# Substitutions in an antibody Fv directed at a CdiI immunity protein domain

The target was a CdiI immunity protein domain-containing protein from Actinomycetes.

Target sequence: MWPDAVAVALRRFECAFRQPGRFLDDPYDSPGIEIEDGRDDLEVALRYLPGGARADLGRLVARIDAEFERRTLPNPGRVSEWTAGRWWWRRIRER

Starting Fv, numbered sequentially along each chain: VH: QITLKESGPTLVKPTQTLTLTCTVSGFEYFSRGVHWIRQPPGKALEWLGVIYRSGRTRYNAAFMSRLTITKDNSKNQVVLTMNNMDPVDTATYYCARGKLFTPALAYWGQGTLVTVSS VL: DIQMTQSPSSLSASVGDRVTITCKASQDVSRFLAWYQQKPGKAPKLLIYDASYRATGVPDRFSGSGYGTDFTFTISSLQPEDIATYFCQQYFSSPLTFGQGTKLEIK

The two are predicted to dock like this:
């Protein structure tokens, strides 16, 4: 379950990052595999993995986060108490 | 445990607007989108759209011109509004959602049959 | 839209039989394929997700396999309570689309 969920989440980002251009604008956005849902799953995985595996995943997730942030814009309308610990839900993927 | 329940009118006249409410109860650490799906009698399920707690929506293009999905997080409710109803829109309407690590639709409401006739 | 085509549309089998249902997608959906069971008058129940993983509480007589466009759902030993319609669903791309279903009856 955990390894498969991590693999699915990583594939969501891989597919999204293949898009050309500066901003992510989505031919691959599918309900049920939204990359924000995948990032939630990765956050839980980082919380539960033991030391060495956590560090390996952490380095990969850091690269993913950098690319996602670079290719999205902040969305002030989504700043809320619920998104305070979920910065990836505060992004907009257009333009 | 997460539960979902659809509520609203069961009989609607042609051209009227349908409004259905999905009440979501229970707690999950990370939210998943709430989907609306319908099933005409004896036919395949049709996906209508989804709304996330963030407010993001996705719609099936076939219904997009007359379909709106909104939410009220304070009441844990998601609302489907479908304009200009027609007898072909007669169906059982479901709300459904996924869960952590399970992207498919793990939770379904019991459904509500909406009949569109004069 | 990605069309999901199931075979057969109906079938009849005896308790204890191995039952196989197939689902073909009109385009590559990777492993993003689910199988549902629906009994008359009830909401669908998720059985299999990501082509091959059983949902929580689903008996191990239910299994799935496939990748890309060709998927198979199997009941290894049919039980009386398995009378239902079974359908696949892709979640690779919007809109989500469902197969028309396979009606399973017990002889």

All structures and binding changes were computed predictions, not measurements.

## Heavy p.Arg58His and p.Phe101His; light p.Phe32Glu and p.Tyr49Val

Relative to the starting design, these substitutions greatly weakened the predicted association and were discarded. Heavy Arg58 had formed salt bridges with target Asp29 and Glu34, heavy Phe101 had rested against target Trp2, Ala5, Asp41 and Val44, and light Phe32 against target Ile33. The mutant could not be placed reliably, so the loss of charge pairing and hydrophobic packing was only an inferred cause.

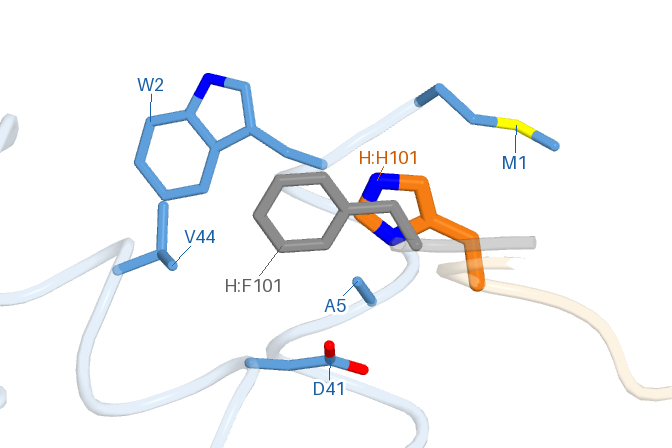
Heavy p.Phe101His, with the old side chain gray, the new one orange, and target residues including Trp2, Asp41 and Val44 blue. The close-ups each come from a single predicted structure, whose polar contacts are dashed; the description keeps to bonds found in a majority of the models.

## Heavy p.Tyr29Leu and p.Phe30Ile; light p.Phe92Met and p.Ser94Asn

Against the target, this set made for a far worse predicted binder. Heavy Tyr29 had hydrogen-bonded to target Arg47, heavy Phe30 had covered target Asp40, Glu43, Val44 and Arg86, and light Phe92 had met target Tyr28. Replacing these broad rings may have cost packing surface, but no trustworthy complex emerged to show it.

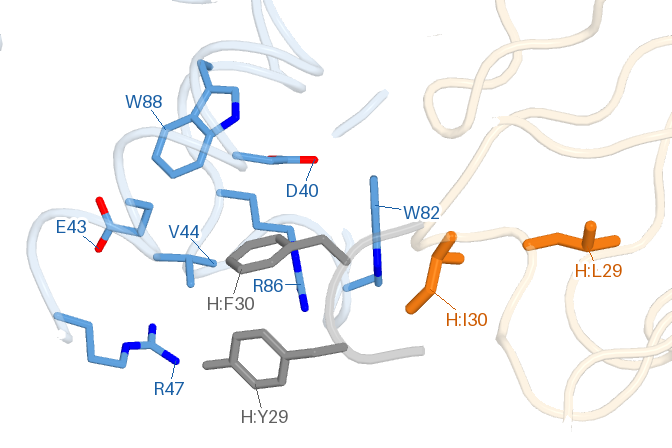
Heavy p.Phe30Ile and p.Tyr29Leu, overlaid on the earlier pose, near target Val44, Arg47 and Arg86.

## Heavy p.Arg32Tyr and p.Phe101Trp; light p.Arg31Lys

Predicted affinity declined steeply from the running best, and the binding mode became uncertain. Tyrosine could not reproduce the salt bridge from heavy Arg32 to target Asp41, while tryptophan may have been too bulky for the site of heavy Phe101. Light Arg31 had only grazed the target, making it a less likely cause.

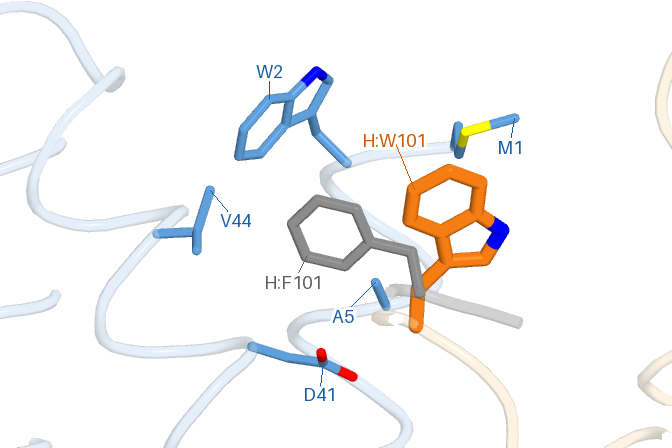
Heavy p.Phe101Trp, overlaid on the earlier pose, near target Trp2, Ala5 and Val44.

## Heavy p.Pro103Gln; light p.Asp50Tyr, p.Ser93His and p.Leu96Tyr

Carrying these substitutions, the binder was expected to attach about as firmly as before, and the running best stood. Heavy Gln103 reached target Arg12, light Tyr50 met target Val8 and Arg11, and light His93 hydrogen-bonded to the backbone of target Pro27. However, light position 96 and heavy Val50 lost their packing against target Pro31, possibly cancelling those gains.

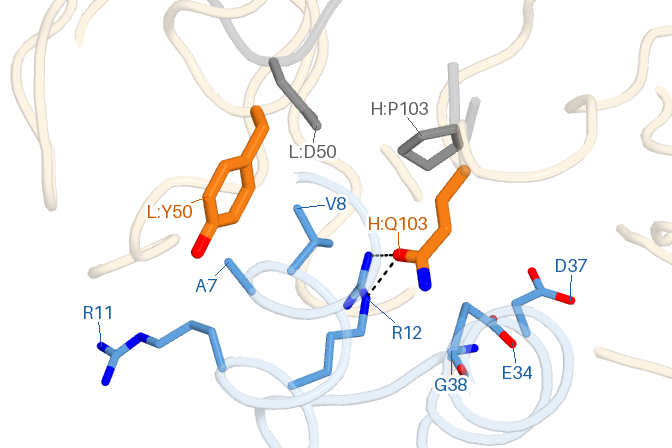
Heavy p.Pro103Gln and light p.Asp50Tyr with target Val8, Arg11 and Arg12.

## Heavy p.Tyr52Arg

With heavy p.Tyr52Arg on the binder, predicted binding fell below the running best. The tyrosine had lain against target Glu34 and Trp89. Arginine formed a salt bridge with Glu34 but left Trp89, and heavy Arg58 lost its own bridge to that glutamate. In this setting, aromatic packing was apparently surrendered for an ion pair that merely replaced another.

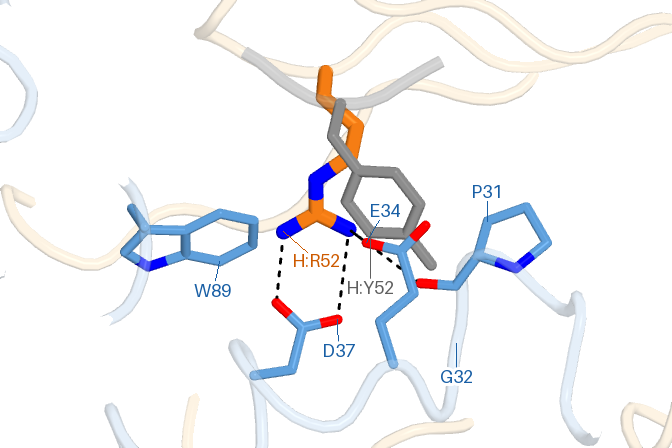
Heavy p.Tyr52Arg with target Pro31, Glu34 and Trp89.

## Heavy p.Phe30Tyr and p.Tyr52Arg; light p.Ser30Asp and p.Phe32Leu

Relative to the running best, this combination seemed to favor complex formation in the model, and all four substitutions were carried forward. Heavy Tyr30 stayed against target Asp40 and Val44 and added a hydrogen bond to target Arg47, as its hydroxyl allowed. In a shifted pose, heavy Arg52 paired with target Asp26 and Asp29, and heavy Ser54 hydrogen-bonded to target Glu34. Light Leu32 met target Tyr28 instead of Ile33, while light Asp30 made no lasting contact. Since heavy Arg52 had been harmful alone, its companions presumably outweighed or altered its effect.

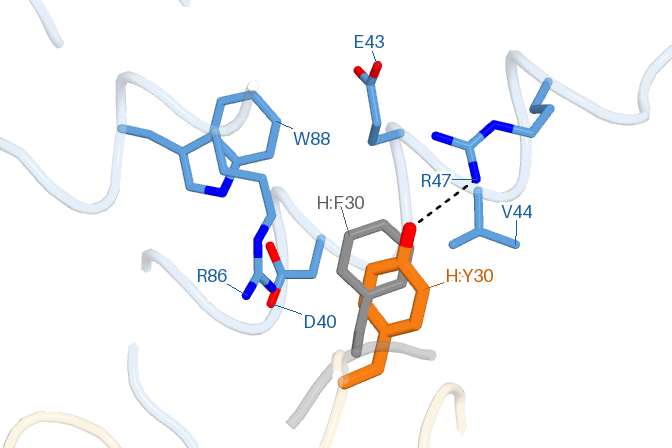
Heavy p.Phe30Tyr with target Asp40, Val44 and Arg47.

## Heavy p.Tyr30Lys, p.Val50Ala, p.Phe101Tyr and p.Leu105Thr

These substitutions severely weakened the modelled association relative to the running best, leaving no dependable pose. Heavy Tyr30 and Phe101 had both covered target Val44, and heavy Leu105 had contacted target Pro31. More polar replacements plausibly suited these nonpolar partners poorly, although none was tested alone.

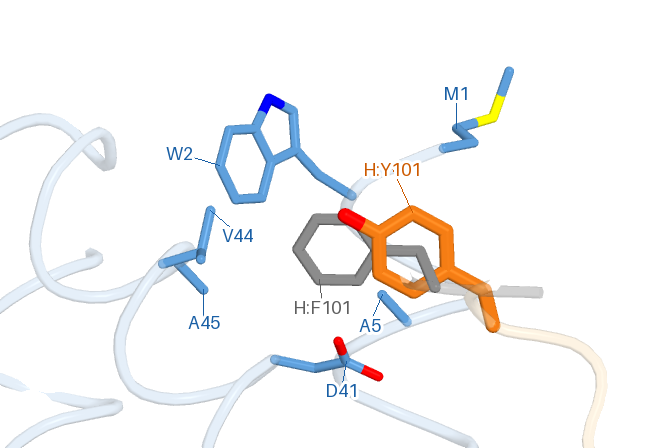
Heavy p.Phe101Tyr with target Met1, Trp2, Ala5 and Val44.

## Heavy p.Arg32Gly, p.Gly33Lys and p.Phe101Tyr; light p.Tyr91Lys

This mutant made for a much worse predicted binder, with no credible placement on the target. Glycine removed the charge that had paired heavy Arg32 with target Asp37 and Asp41. Lysine may have crowded the backbone hydrogen bond between heavy Gly33 and target Gly32. The added hydroxyl at heavy position 101, or the loss of the light Tyr91 ring beside target Pro31, could also have contributed.

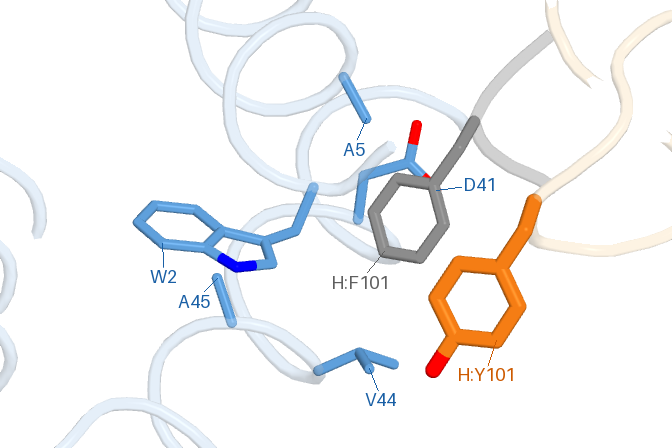
Heavy p.Phe101Tyr with target Trp2, Asp41, Val44 and Ala45.

## Heavy p.Arg32Lys, p.Arg53Asn and p.Leu100Pro; light p.Leu96Trp

Predicted affinity showed no real departure from the running best, which was retained. The pose moved, and each heavy substitution preserved part of the earlier role: Lys32 paired with target Asp41, Asn53 met target Trp89, and Pro100 met target Val44. Light Trp96 stayed on target Pro31 and hydrogen-bonded to target Ser30, perhaps compensating for the trimmed contacts.

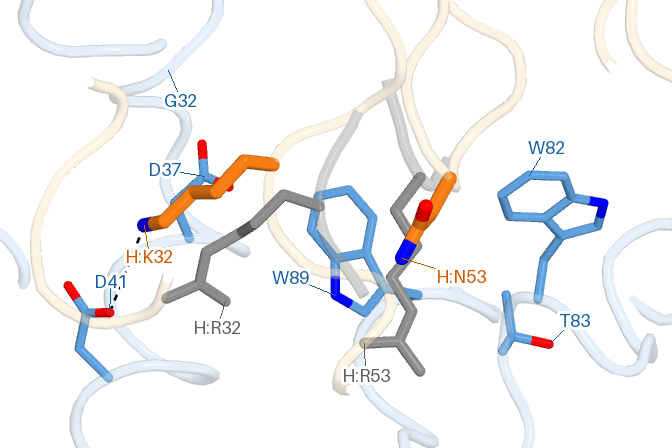
Heavy p.Arg53Asn and p.Arg32Lys, with the old binder overlaid on the new pose, near target Asp41, Trp82 and Trp89.

## Heavy p.Ser31Arg and p.Arg53Leu; light p.Arg31Tyr

With these substitutions, computed binding went down against the running best. Heavy Arg31 found no steady partner, and heavy Leu53 kept target Trp82 but lost Trp89, which the longer arginine had reached. Heavy Ser54 also lost its hydrogen bonding to target Glu34. These losses appeared to outweigh gains such as light Tyr31 settling against target Arg11.

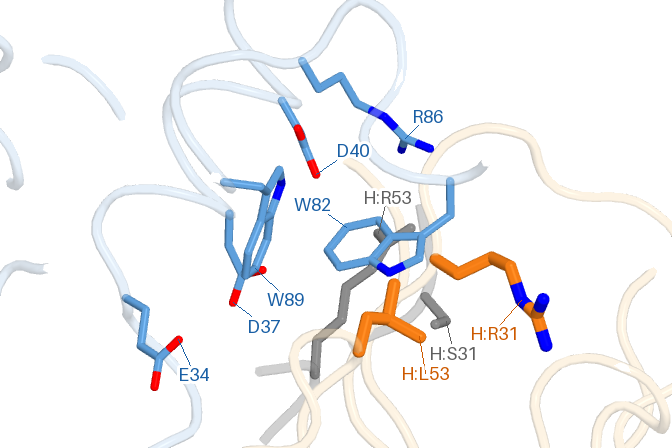
Heavy p.Arg53Leu and p.Ser31Arg with target Asp37, Trp82 and Trp89.

## Heavy p.Tyr29Pro and p.Val34Asp; light p.Phe92Tyr

This set seemed to favor predicted complex formation, and the mutant became the running best. Heavy Pro29 gave up the tyrosine's hydrogen bond to target Ala84 but kept the backbone bond to target Arg86. Heavy position 34 remained without stable target contact, and light Tyr92 lay against target Tyr28 instead of bonding to the Asp29 backbone. Elsewhere, heavy Ser54 gained a backbone hydrogen bond to target Arg78, and light Ser94 met target Pro31. The contacts singled out no substitution as the cause.

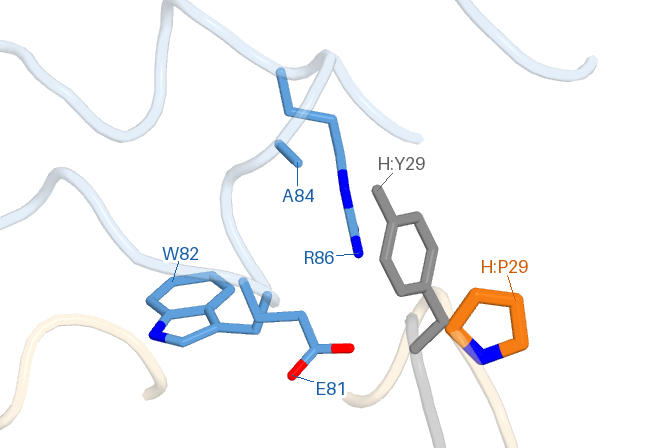
Heavy p.Tyr29Pro with target Trp82, Ala84 and Arg86.

## Heavy p.Tyr30Trp, p.Arg32Glu and p.Arg52Ser; light p.Tyr49Phe

Relative to the running best, these substitutions sharply weakened the predicted association, and no reliable complex was obtained. Heavy Glu32 reversed the charge facing target Asp37 and Asp41, probably turning attraction into repulsion. Heavy Ser52 could not keep the salt bridge to target Asp26. The mutant also removed the tyrosines that had hydrogen-bonded to target Arg47 and Met1.

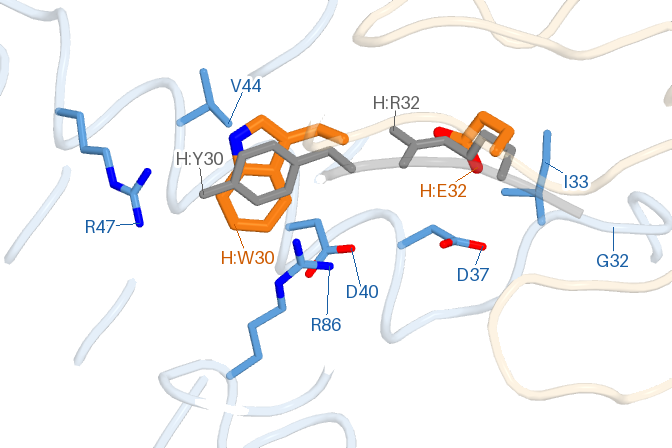
Heavy p.Tyr30Trp and p.Arg32Glu with target Asp37, Asp41 and Arg47.

## Heavy p.Arg52Glu; light p.Tyr92His and p.Ser94Val

Computed affinity showed a large decline from the running best. Heavy Glu52 lost the arginine's salt bridge to target Asp26 and put a negative charge near target Glu34, a likely source of repulsion. Heavy Pro29 and Tyr30 also lost contact with target Arg86. Light His92 and Val94 gained backbone hydrogen bonds with target Asp29, without rescuing the mutant.

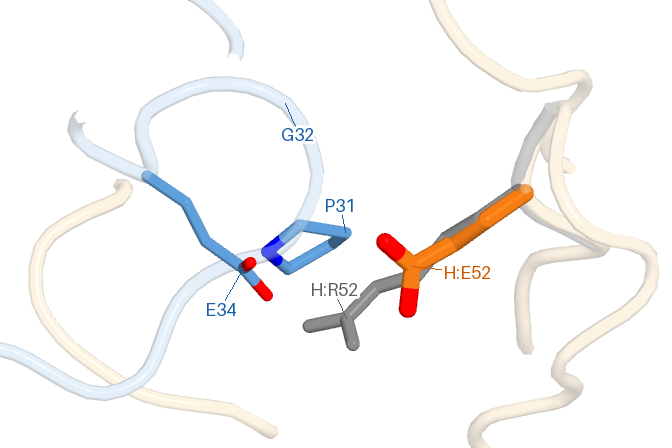
Heavy p.Arg52Glu, with the old binder overlaid on the new pose, near target Pro31, Gly32 and Glu34.

## Heavy p.Arg32Lys

Carrying heavy p.Arg32Lys alone, the binder was predicted to attach more firmly, and the substitution was kept. Lysine preserved the salt bridge to target Asp41 and still lay against target Asp37, though no longer as an ion pair. Heavy Leu100 lost its contact with target Asp41. The slimmer cation may have fitted better, but the contacts did not explain the gain.

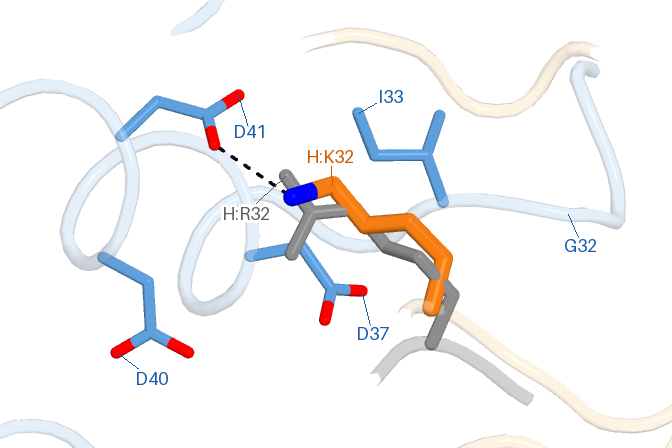
Heavy p.Arg32Lys with target Asp37, Asp40 and Asp41.

## Heavy p.Gly33Thr and p.Ser54Val; light p.Ser94Phe

With these substitutions, predicted binding dropped far below the running best, and the pose was unresolved. Valine lacked the hydroxyl with which heavy Ser54 had bonded to target Glu34. Heavy Gly33 had skimmed target Gly32, and light Ser94 had adjoined target Asp29 and Pro31, so larger side chains may have obstructed this target loop.

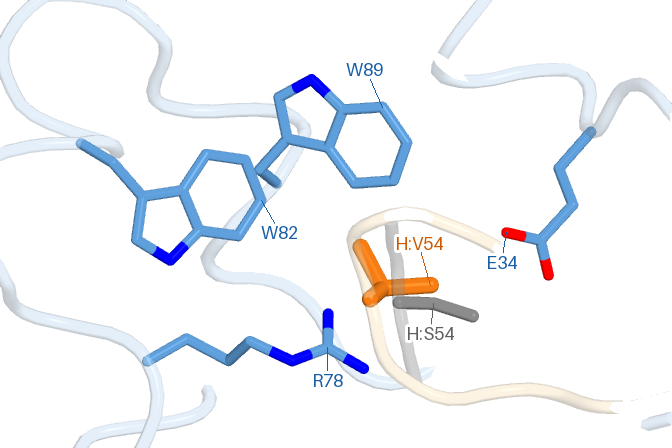
Heavy p.Ser54Val, overlaid on the earlier pose, near target Glu34, Arg78 and Trp89.

## Light p.Tyr53Asp

In the model, light p.Tyr53Asp seemed to leave complex formation essentially unaffected, and it was not adopted. Aspartate contacted target Asp4 as tyrosine had, despite bringing like charges together. This tolerance suggested that the contact contributed little.

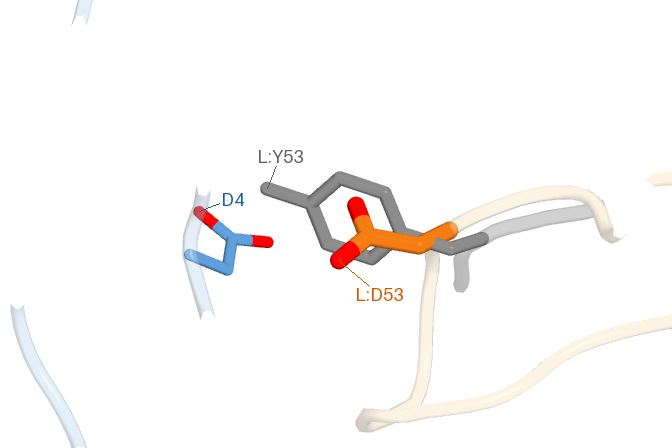
Light p.Tyr53Asp with target Asp4.

## Heavy p.Pro29Gln

Heavy p.Pro29Gln did not appreciably alter the predicted association, so the running best kept proline. Both residues hydrogen-bonded to target Arg86 through their backbone, which probably explained why the exchange mattered so little.

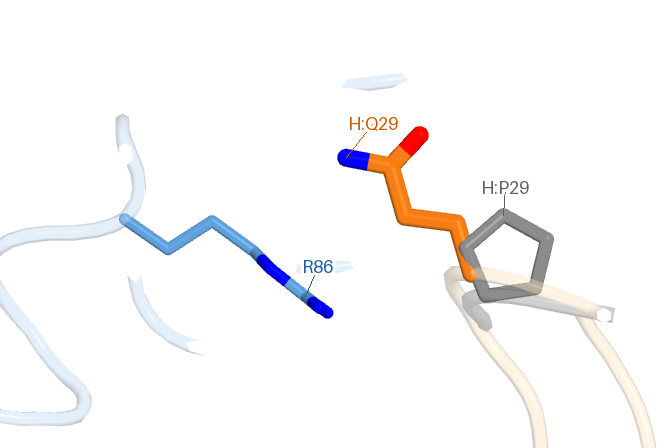
Heavy p.Pro29Gln with target Arg86.

## The final design and the target's preferences

The overall best design combined heavy p.Tyr29Pro, p.Phe30Tyr, p.Arg32Lys, p.Val34Asp and p.Tyr52Arg with light p.Ser30Asp, p.Phe32Leu and p.Phe92Tyr. It was predicted to bind far better than the starting Fv, through a confidently modelled interface.

Final sequence: VH: QITLKESGPTLVKPTQTLTLTCTVSGFEPYSKGDHWIRQPPGKALEWLGVIRRSGRTRYNAAFMSRLTITKDNSKNQVVLTMNNMDPVDTATYYCARGKLFTPALAYWGQGTLVTVSS VL: DIQMTQSPSSLSASVGDRVTITCKASQDVDRLLAWYQQKPGKAPKLLIYDASYRATGVPDRFSGSGYGTDFTFTISSLQPEDIATYFCQQYYSSPLTFGQGTKLEIK

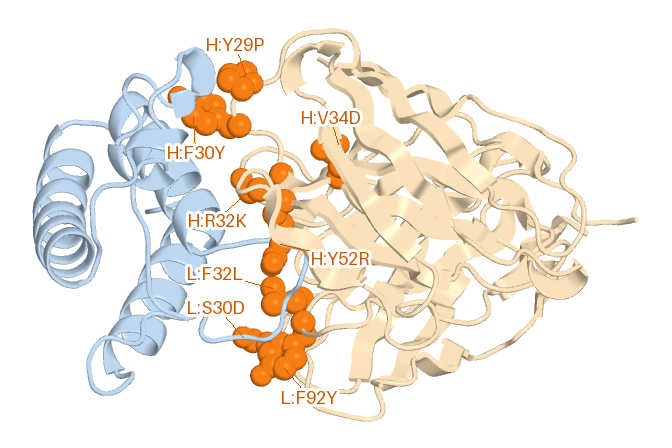
The final complex, with the target pale blue, the binder pale orange, and side chains differing from the start as orange spheres.

Against the target helix bearing Asp41 and Val44, the predictions favored a cation at heavy position 32, preferably lysine, together with heavy Tyr30 and Phe101 for aromatic packing. Every mutant that removed this charge or replaced heavy Phe101 fared far worse, as did those with isoleucine, lysine or tryptophan at heavy position 30, although all carried other substitutions.

Along the target loop from Asp29 to Glu34, the favored design offered heavy Arg58 to target Asp29 and surrounded target Pro31 with nonpolar heavy Trp47, heavy Val50 and light Leu96. It kept small residues at heavy positions 33 and 54 and light position 94, where added bulk appeared best avoided, as did an acid at heavy position 52. Arginine at that position was favored only in combination. Heavy position 29 and light position 53 were more permissive, so the predictions chiefly favored preserving the charge pairing and close packing on the target's helix and loop.